# Editing a minibinder against a MazG-related protein

The target is a MazG-related protein from the candidate phyla of Bacteria.

Target sequence: MNKQAPREALQWITDILLQHKIPFQITGGLAGIVYGSGRSLNDIDIDVPEDRMQEIVSDVKKYIEFGPERYKDENWDLMVLTLNYKGQSIDLGGTDTTKTFDKNHKQWFLAPCNLSSAQIHDVLGTPLPVVHPKDYIIYKRSLNRTIHGEAIDQIDAVAAENFLRSQ

Starting minibinder: MSKKAELLLLFNAQIPKLEDKVEQTKAFMSLVSKEEALRIMEEVIEALAKEPSPGNNALIEEIRKIYEEVKAQ

Modelled complex:
């Protein structure tokens, strides 16, 4: 994977968030990579307060693919702003009203993000806040998706568990 | 002020406890060169000093301790 394109997109979106002083954290597959998952990067996933998403719309308007808008599928019910920056997908997901479907209990739970617990890690060459590995493990084990026969969320959870043990 | 100093100010603002701000500031400094770390901390101290408060003053004192530790390396 060409690391230059994801790095450029990450710098672009985080510069905009910084300009507006919007708190955030890196999550999803990119956080998994930070914790050592070994999976290829797909989307850049960032948690932001949903009530702050409208503030950046004018800055990102020509790259918007969806939102800011409430979105629900079999795994999530959340506010989302989806961008495509020069071929790199970026998903901004809400922090306060997000619900996730827990596969172990077979029901929906309110799953707010705790940005105050974020940890600073190197993300593609930049020190950035990343979802706390304890919160990440809970989130990934609850989602527990299998995609094309691969238990991707368990792979990510194991990586974060190993990261915690190496601390 | 540099972008990294602005980032650190933003991150510290989203963390309520002083001890946690200090821990994450140390983590941030471990990800940059010594020369850059010293510059970032000087910029952050200067910015915090422009808005004095008990919380900002306490953070400045802790960042000064980190600064001297890094400088002595």
């Amino acid at each position: 994977m060409n690391k230059q394109a994801p790095r450029e997109a990450l710098q672009w979106i985080t510069d905009i968030l910084l300009q507006h002083k919007i708190p955030f954290q890196i999550t999803g597959g990119l956080a998994g990579i930070v914790y050592g998952s070994g999976r290829s990067l797909n989307d850049i996933d960032i948690d932001v307060p949903e009530d702050r998403m409208q503030e950046i719309v004018s800055d990102v308007k020509k790259y918007i693919e969806f939102g800011p808008e409430r979105y629900k599928d079999e795994n999530w019910d959340l506010m989302v702003l989806t961008l495509n920056y020069k071929g790199q997908s970026i998903d901004l997901g809400g922090t306060d009203t997000t619900k996730t479907f827990d596969k172990n209990h077979k029901q929906w739970f309110l799953a707010p993000c705790n940005l105050s617990s974020a940890q600073i890690h190197d993300v593609l060459g930049t020190p950035l806040p990343v979802v706390h590995p304890k919160d990440y493990i809970i989130y990934k084990r609850s989602l527990n998706r299998t995609i094309h026969g691969e238990a991707i969320d368990q792979i990510d959870a194991v990586a974060a568990e190993n990261f915690l043990r190496s601390q | 002020m540099s972008k990294k100093a602005e980032l650190l100010l933003l991150f510290n603002a989203q963390i309520p406890k002083l001890e946690d701000k200090v821990e994450q500031t140390k983590a941030f400094m471990s990800l940059v060169s010594k020369e850059e770390a010293l510059r970032i901390m000087e910029e952050v101290i200067e910015a915090l000093a422009k808005e004095p408060s008990p919380g900002n003053n306490a953070l400045i004192e802790e960042i000064r301790k980190i600064y001297e530790e890094v400088k002595a390396q």

All structures here are computed, and every effect described is a prediction drawn from them, not a measurement.

## Helix 1 against the target's Ile120 and Leu18

What does F11H do to the starting design?

Phe11, on the binder's first helix, lies against a nonpolar patch formed by the target's Phe24, Ile120, Leu128 and Pro129. The edit is predicted to be advantageous, and this variant becomes the working design. His11 gives up Phe24 and Leu128 but keeps Ile120 and Pro129. It also meets the target's Ala118, a loop residue, and hydrogen bonds to its backbone. Histidine probably suits the site because it offers both a flat ring for packing and a nitrogen that can pair with the target's main chain.

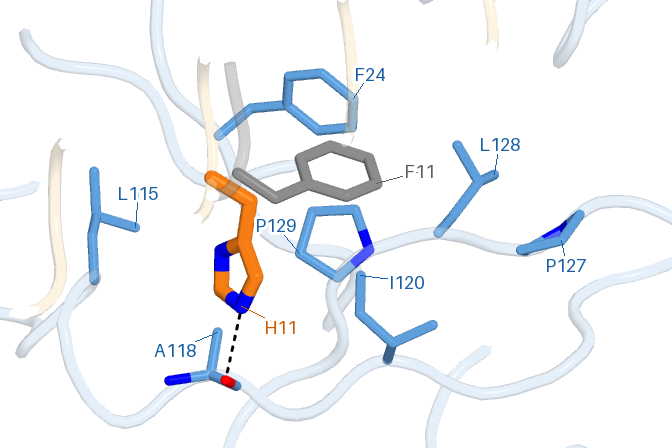
F11H among the target's Phe24, Ala118, Ile120, Leu128 and Pro129, with the old side chain in gray, the new one in orange and target residues in blue. Dashes in these pictures mark polar contacts in a single prediction; a bond that most other predictions lack is treated as absent in the text.

How does the working design respond to E6A?

Glu6, earlier in the same helix, only grazes the target's Leu18. With alanine in its place, predicted binding is essentially unchanged, and the edit is not kept. Ala6 is just as marginal a neighbor of Leu18. Elsewhere the binder's Lys3 gains hydrogen bonds to the target's Gln11 and Thr14, while its Leu7 loses the target's Pro129. The glutamate seems to contribute little.

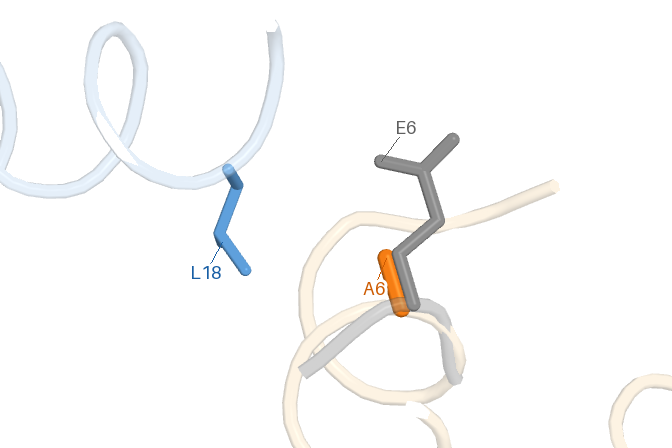
E6A beside the target's Leu18.

## The nonpolar face and positions away from it

What happens with L31S?

Leu31, on helix 2, rests on the target's strand residues His121, Asp122 and Pro127. Serine here is predicted to destabilize the complex severely, so leucine stays. The variant cannot be placed on the target with any confidence, which leaves no new contacts to interpret. A small, polar side chain presumably cannot cover the surface that leucine spans.

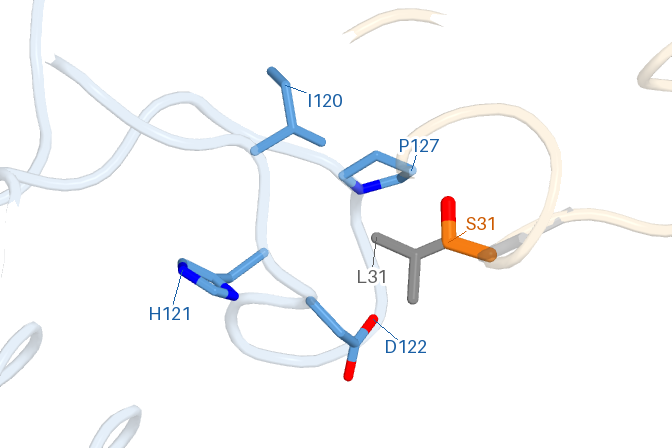
L31S, laid onto the working design's pose, near the target's Ile120, His121, Asp122 and Pro127.

What comes of H11I?

The binder's His11 touches the target's Ala118, Ile120 and Pro129 and hydrogen bonds to the Ala118 backbone. The edit is predicted to be highly damaging, and the working design keeps histidine. Ile11 still meets Ile120 and Pro129, but both the packing and the hydrogen bond with Ala118 disappear. Neither isoleucine nor the original phenylalanine can hydrogen bond through its side chain, and both fare worse than histidine. This suggests that the site rewards a polar link to the backbone along with nonpolar contact.

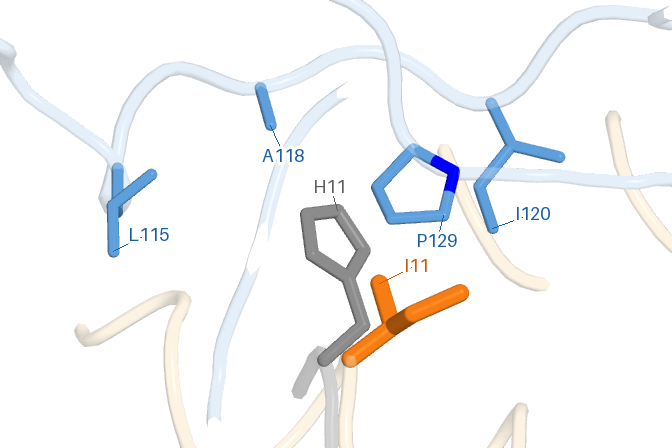
H11I with the target's Leu115, Ala118, Ile120 and Pro129.

How does the charge reversal E23K fare?

Glu23 sits on helix 2 and makes no lasting contact with the target. Lysine is predicted to be tolerated, with no clear gain, and is not carried forward. Lys23 does not engage the target either, so the position is probably too far from it for the sign of the charge to matter much.

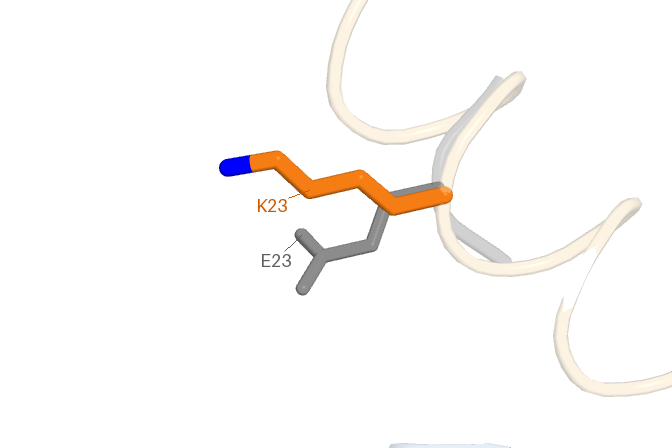
E23K, with no target residue near enough to be drawn.

What is the effect of L10W?

Leu10, on helix 1, lies against Lys21 and Pro23 in a loop of the target. Predicted binding is sharply reduced, and the variant is set aside. Trp10 keeps Lys21 but trades Pro23 for the target's Leu18. The binder's Glu6 also settles against Leu18, while its His11 loses the target's Pro129. The large, rigid indole may fit this spot poorly and shift the helix enough to disturb the neighboring histidine.

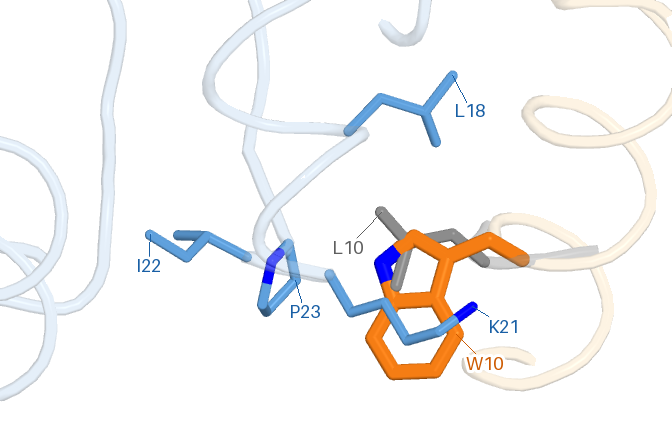
L10W next to the target's Leu18, Lys21, Ile22 and Pro23.

What does I63T do?

Ile63 belongs to the binder's fourth helix and has no consistent contact with the target. The edit leaves predicted binding about where it was, and isoleucine is retained. Thr63 likewise stays clear of the target. Both side chains branch at the beta carbon, and making this one smaller and more polar appears to have no bearing on the interface.

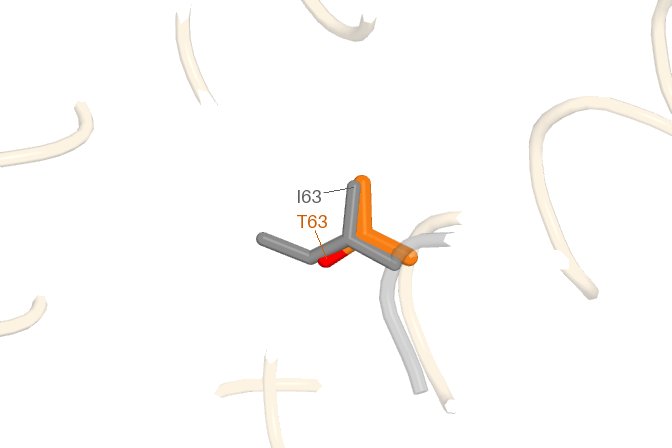
L31's distant neighbor in sequence is not drawn here, only I63T, with no target residue close by.

What follows from L31A?

The binder's Leu31 spans the target's His121, Asp122 and Pro127. Alanine is predicted to be very damaging and is not adopted. Ala31 reaches only Pro127. New contacts from the binder's Val32 to Pro127, and from its Glu6 and Leu10 to the target's Leu18, do not make up the difference. Alanine is nonpolar and favors helices, yet it suffers a large loss just as serine does. The likely common cause is the missing bulk and reach of leucine.

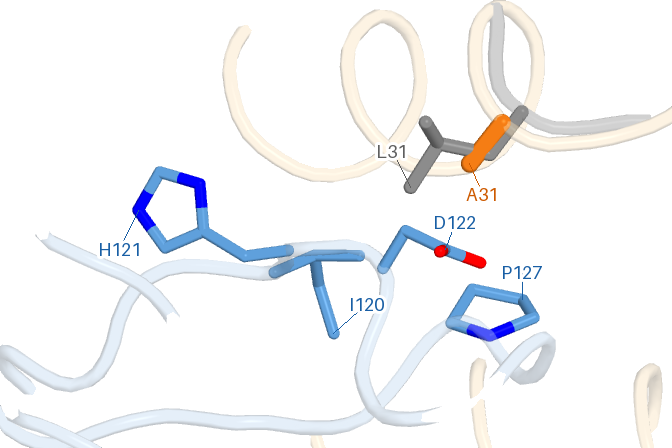
L31A facing the target's Ile120, His121, Asp122 and Pro127.

## Polar side chains along the interface

How does Q14K affect the complex?

Gln14, on helix 1, sits against the target's Pro23. Lysine is predicted to destabilize the complex, so glutamine remains. Lys14 touches the same proline, and the contacts alone do not explain the loss. In the starting design Gln14 also hydrogen bonds to the backbone of the target's Phe24 and Leu115, though those bonds are not evident in the working design. A neutral amide may simply suit these surroundings better than a positive charge.

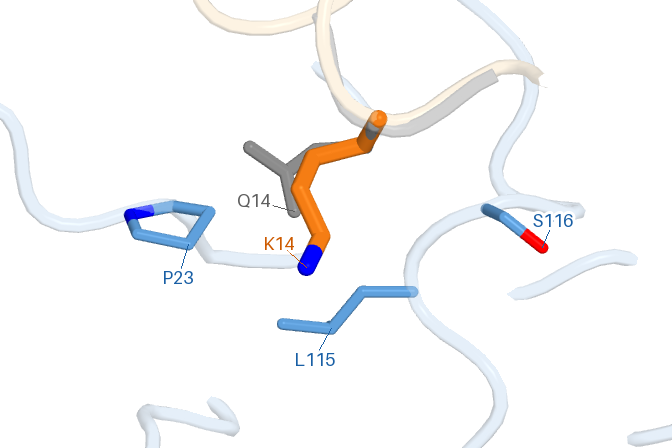
Q14K near the target's Pro23, Leu115 and Ser116.

What does Q24H bring about?

Gln24, on helix 2, leans on the target's Gln119 and hydrogen bonds to the backbone of Ile120, both in a strand. Predicted binding is greatly reduced by the edit, which is dropped. His24 touches Ile120 but loses the hydrogen bond and the contact with Gln119. The binder's His11 also loses its hold on the target's Ala118, hydrogen bond included, and now meets the target's Pro23 and Phe24. A rigid ring probably cannot place a polar group where the flexible glutamine does, and the disturbance seems to spread to helix 1.

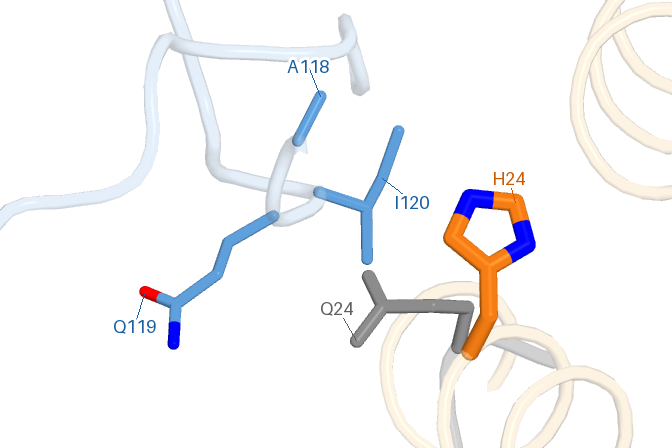
Q24H alongside the target's Ala118, Gln119 and Ile120.

What happens when the binder carries E6Q?

Glu6 of helix 1 makes only a glancing contact with the target's Leu18. Glutamine is predicted to be tolerated but offers no evident advantage, so the working design stays as it is. Gln6 brushes Leu18 in the same way. Together with the alanine variant, this suggests that neither the charge nor the length of this side chain counts for much.

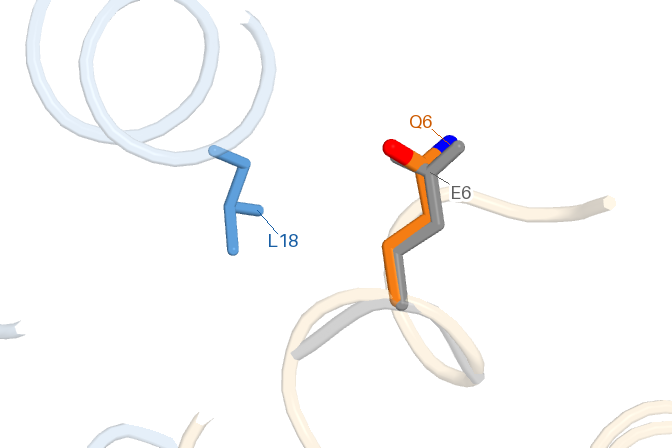
E6Q and the target's Leu18.

What is the result of Q24N?

The binder's Gln24 contacts the target's Gln119 and forms a hydrogen bond with the Ile120 backbone. The edit is predicted to be damaging, though less so than histidine at this position, and it is not kept. Asn24 makes only faint contact with Ile120, without the hydrogen bond or the packing against Gln119. Asparagine carries the same amide on a chain one carbon shorter, so reach is the likely problem. Both replacements lose the backbone bond, which supports the idea that it matters.

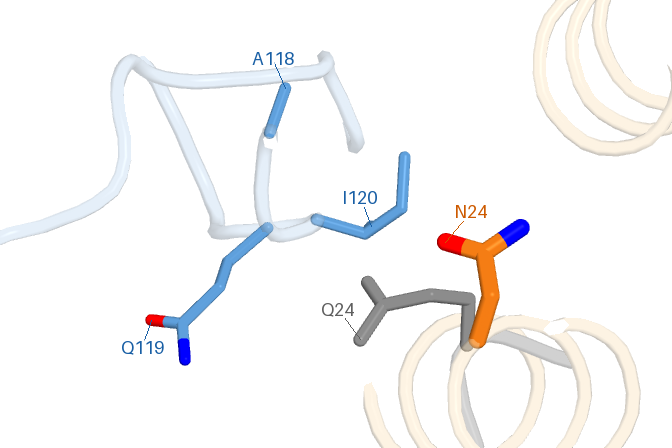
Q24N by the target's Ala118, Gln119 and Ile120.

## Helix 1 and the loop after it

What does N12L do?

Asn12 follows His11 on helix 1 and makes no sustained contact with the target. The edit is predicted to stabilize the complex, and this variant, carrying both F11H and N12L, becomes the working design. Leu12 does not engage the target either. Elsewhere the binder's Gln24 gains a hydrogen bond to the target's Gln119, its Glu6 settles against the target's Leu18, and its Leu7 loses the target's Pro129. No direct contact explains the gain. Leucine favors a helix much more than asparagine does, so it may steady the segment that presents His11.

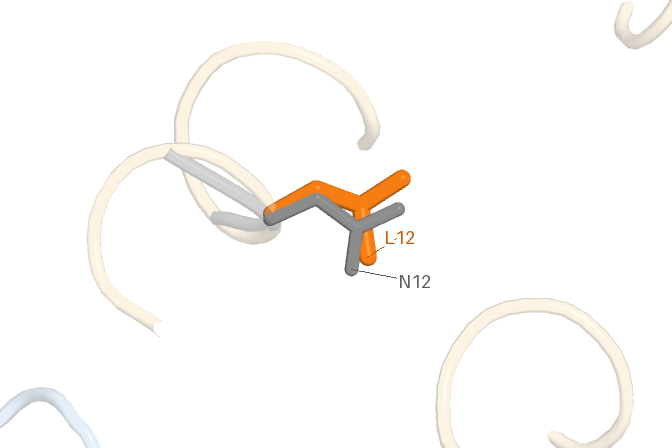
N12L, with no target residue within drawing distance.

How does L7V fare in this working design?

Leu7, on helix 1, nestles against the target's Leu18, Phe24 and Leu128. Predicted binding is virtually unchanged, and leucine is kept. The shorter Val7 holds on to Leu18 and Leu128 but no longer reaches Phe24. The binder's Lys3 gains hydrogen bonds to the target's Gln11 and Thr14 and a contact with Leu18, which the binder's Glu6 loses. Either the contact with Phe24 is dispensable or these adjustments offset its loss.

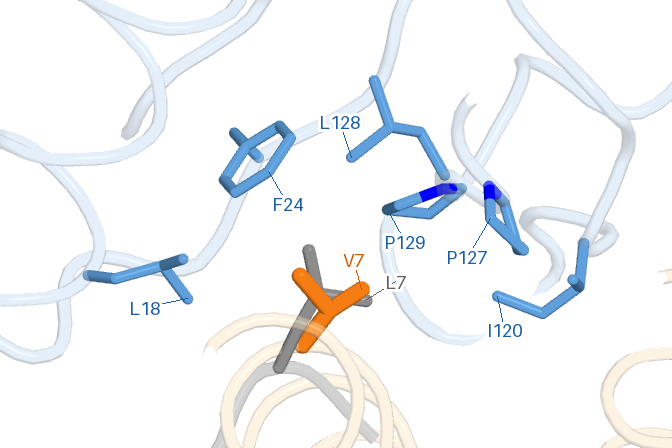
L7V among the target's Leu18, Phe24, Leu128 and Pro129.

What comes of P16N?

Pro16, in the loop after helix 1, just skims the target's Ser116. Asparagine is predicted to be tolerated, with no real change, and is not taken forward. Asn16 has equally slight contact with Ser116. The interface seems not to depend on proline's rigidity here, nor to profit from an added amide.

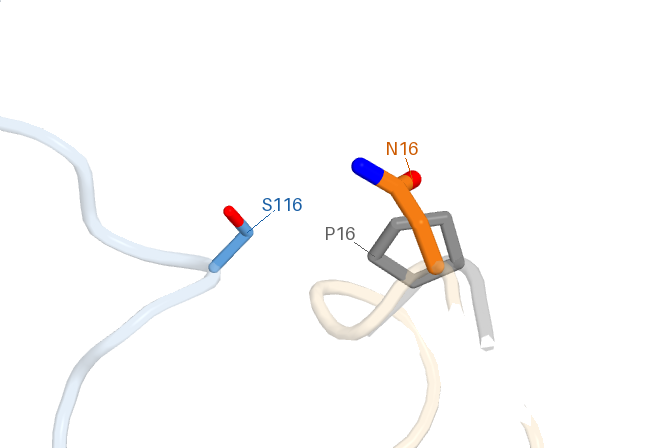
P16N close to the target's Ser116.

What is the effect of L7F?

The binder's Leu7 lies on the nonpolar side chains of the target's Leu18, Phe24 and Leu128. With phenylalanine, predicted binding is again about unchanged, so the edit is not adopted. Phe7 keeps those partners and adds the target's Thr14, while the binder's Lys3 gains a contact with Leu18. Valine, leucine and phenylalanine perform alike, which suggests that this patch accepts nonpolar side chains of varied size without rewarding extra bulk.

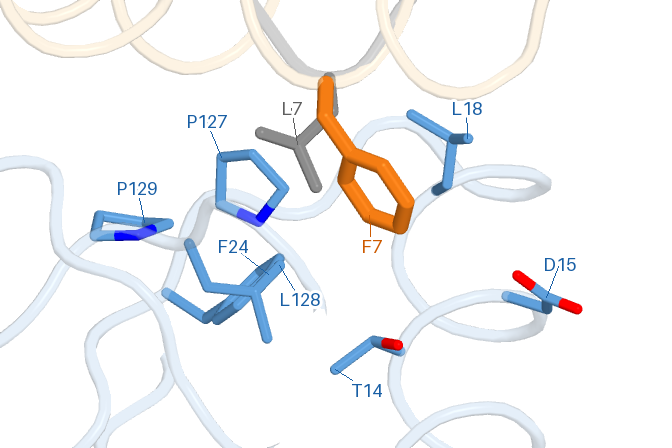
L7F with the target's Thr14, Leu18, Phe24 and Leu128.

## The interface as a whole

The best design overall carries F11H and N12L. Its predicted binding is greatly improved over the starting design, and its interface is modelled with confidence.

Final minibinder: MSKKAELLLLHLAQIPKLEDKVEQTKAFMSLVSKEEALRIMEEVIEALAKEPSPGNNALIEEIRKIYEEVKAQ

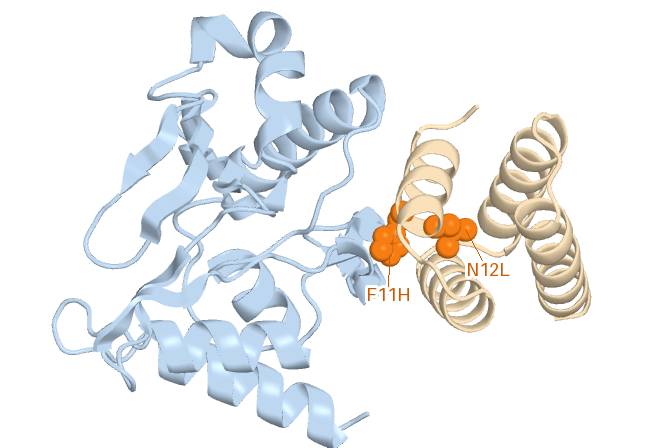
The final complex, with the target in pale blue, the binder in pale orange and the side chains changed by F11H and N12L as orange spheres.

The predictions favor a binder that combines nonpolar packing with hydrogen bonds to the target's backbone. Histidine at binder position 11 bonds to the target's Ala118 while resting on Ile120 and Pro129, and both purely nonpolar alternatives tried do worse. Glutamine at position 24 has the length and flexibility to reach the target's Gln119 and the Ile120 backbone, which histidine and asparagine do not reproduce.

For packing, the predictions favor leucine at binder position 31, across the target's His121, Asp122 and Pro127, and leucine at position 10, against Leu18, Lys21 and Pro23. Small side chains at 31 and tryptophan at 10 are best avoided. At position 14, next to the target's Pro23, glutamine is preferred to lysine. Leucine is preferred to asparagine at position 12, apparently for an indirect reason.

Binder position 7 accepts each nonpolar side chain tried, and positions 6, 16, 23 and 63 are indifferent to the edits made there. The binder's Phe28 lies on the target's Ile120 and Pro127, and its Lys3 forms a salt bridge with the target's Asp15, but neither is edited, so their importance remains untested.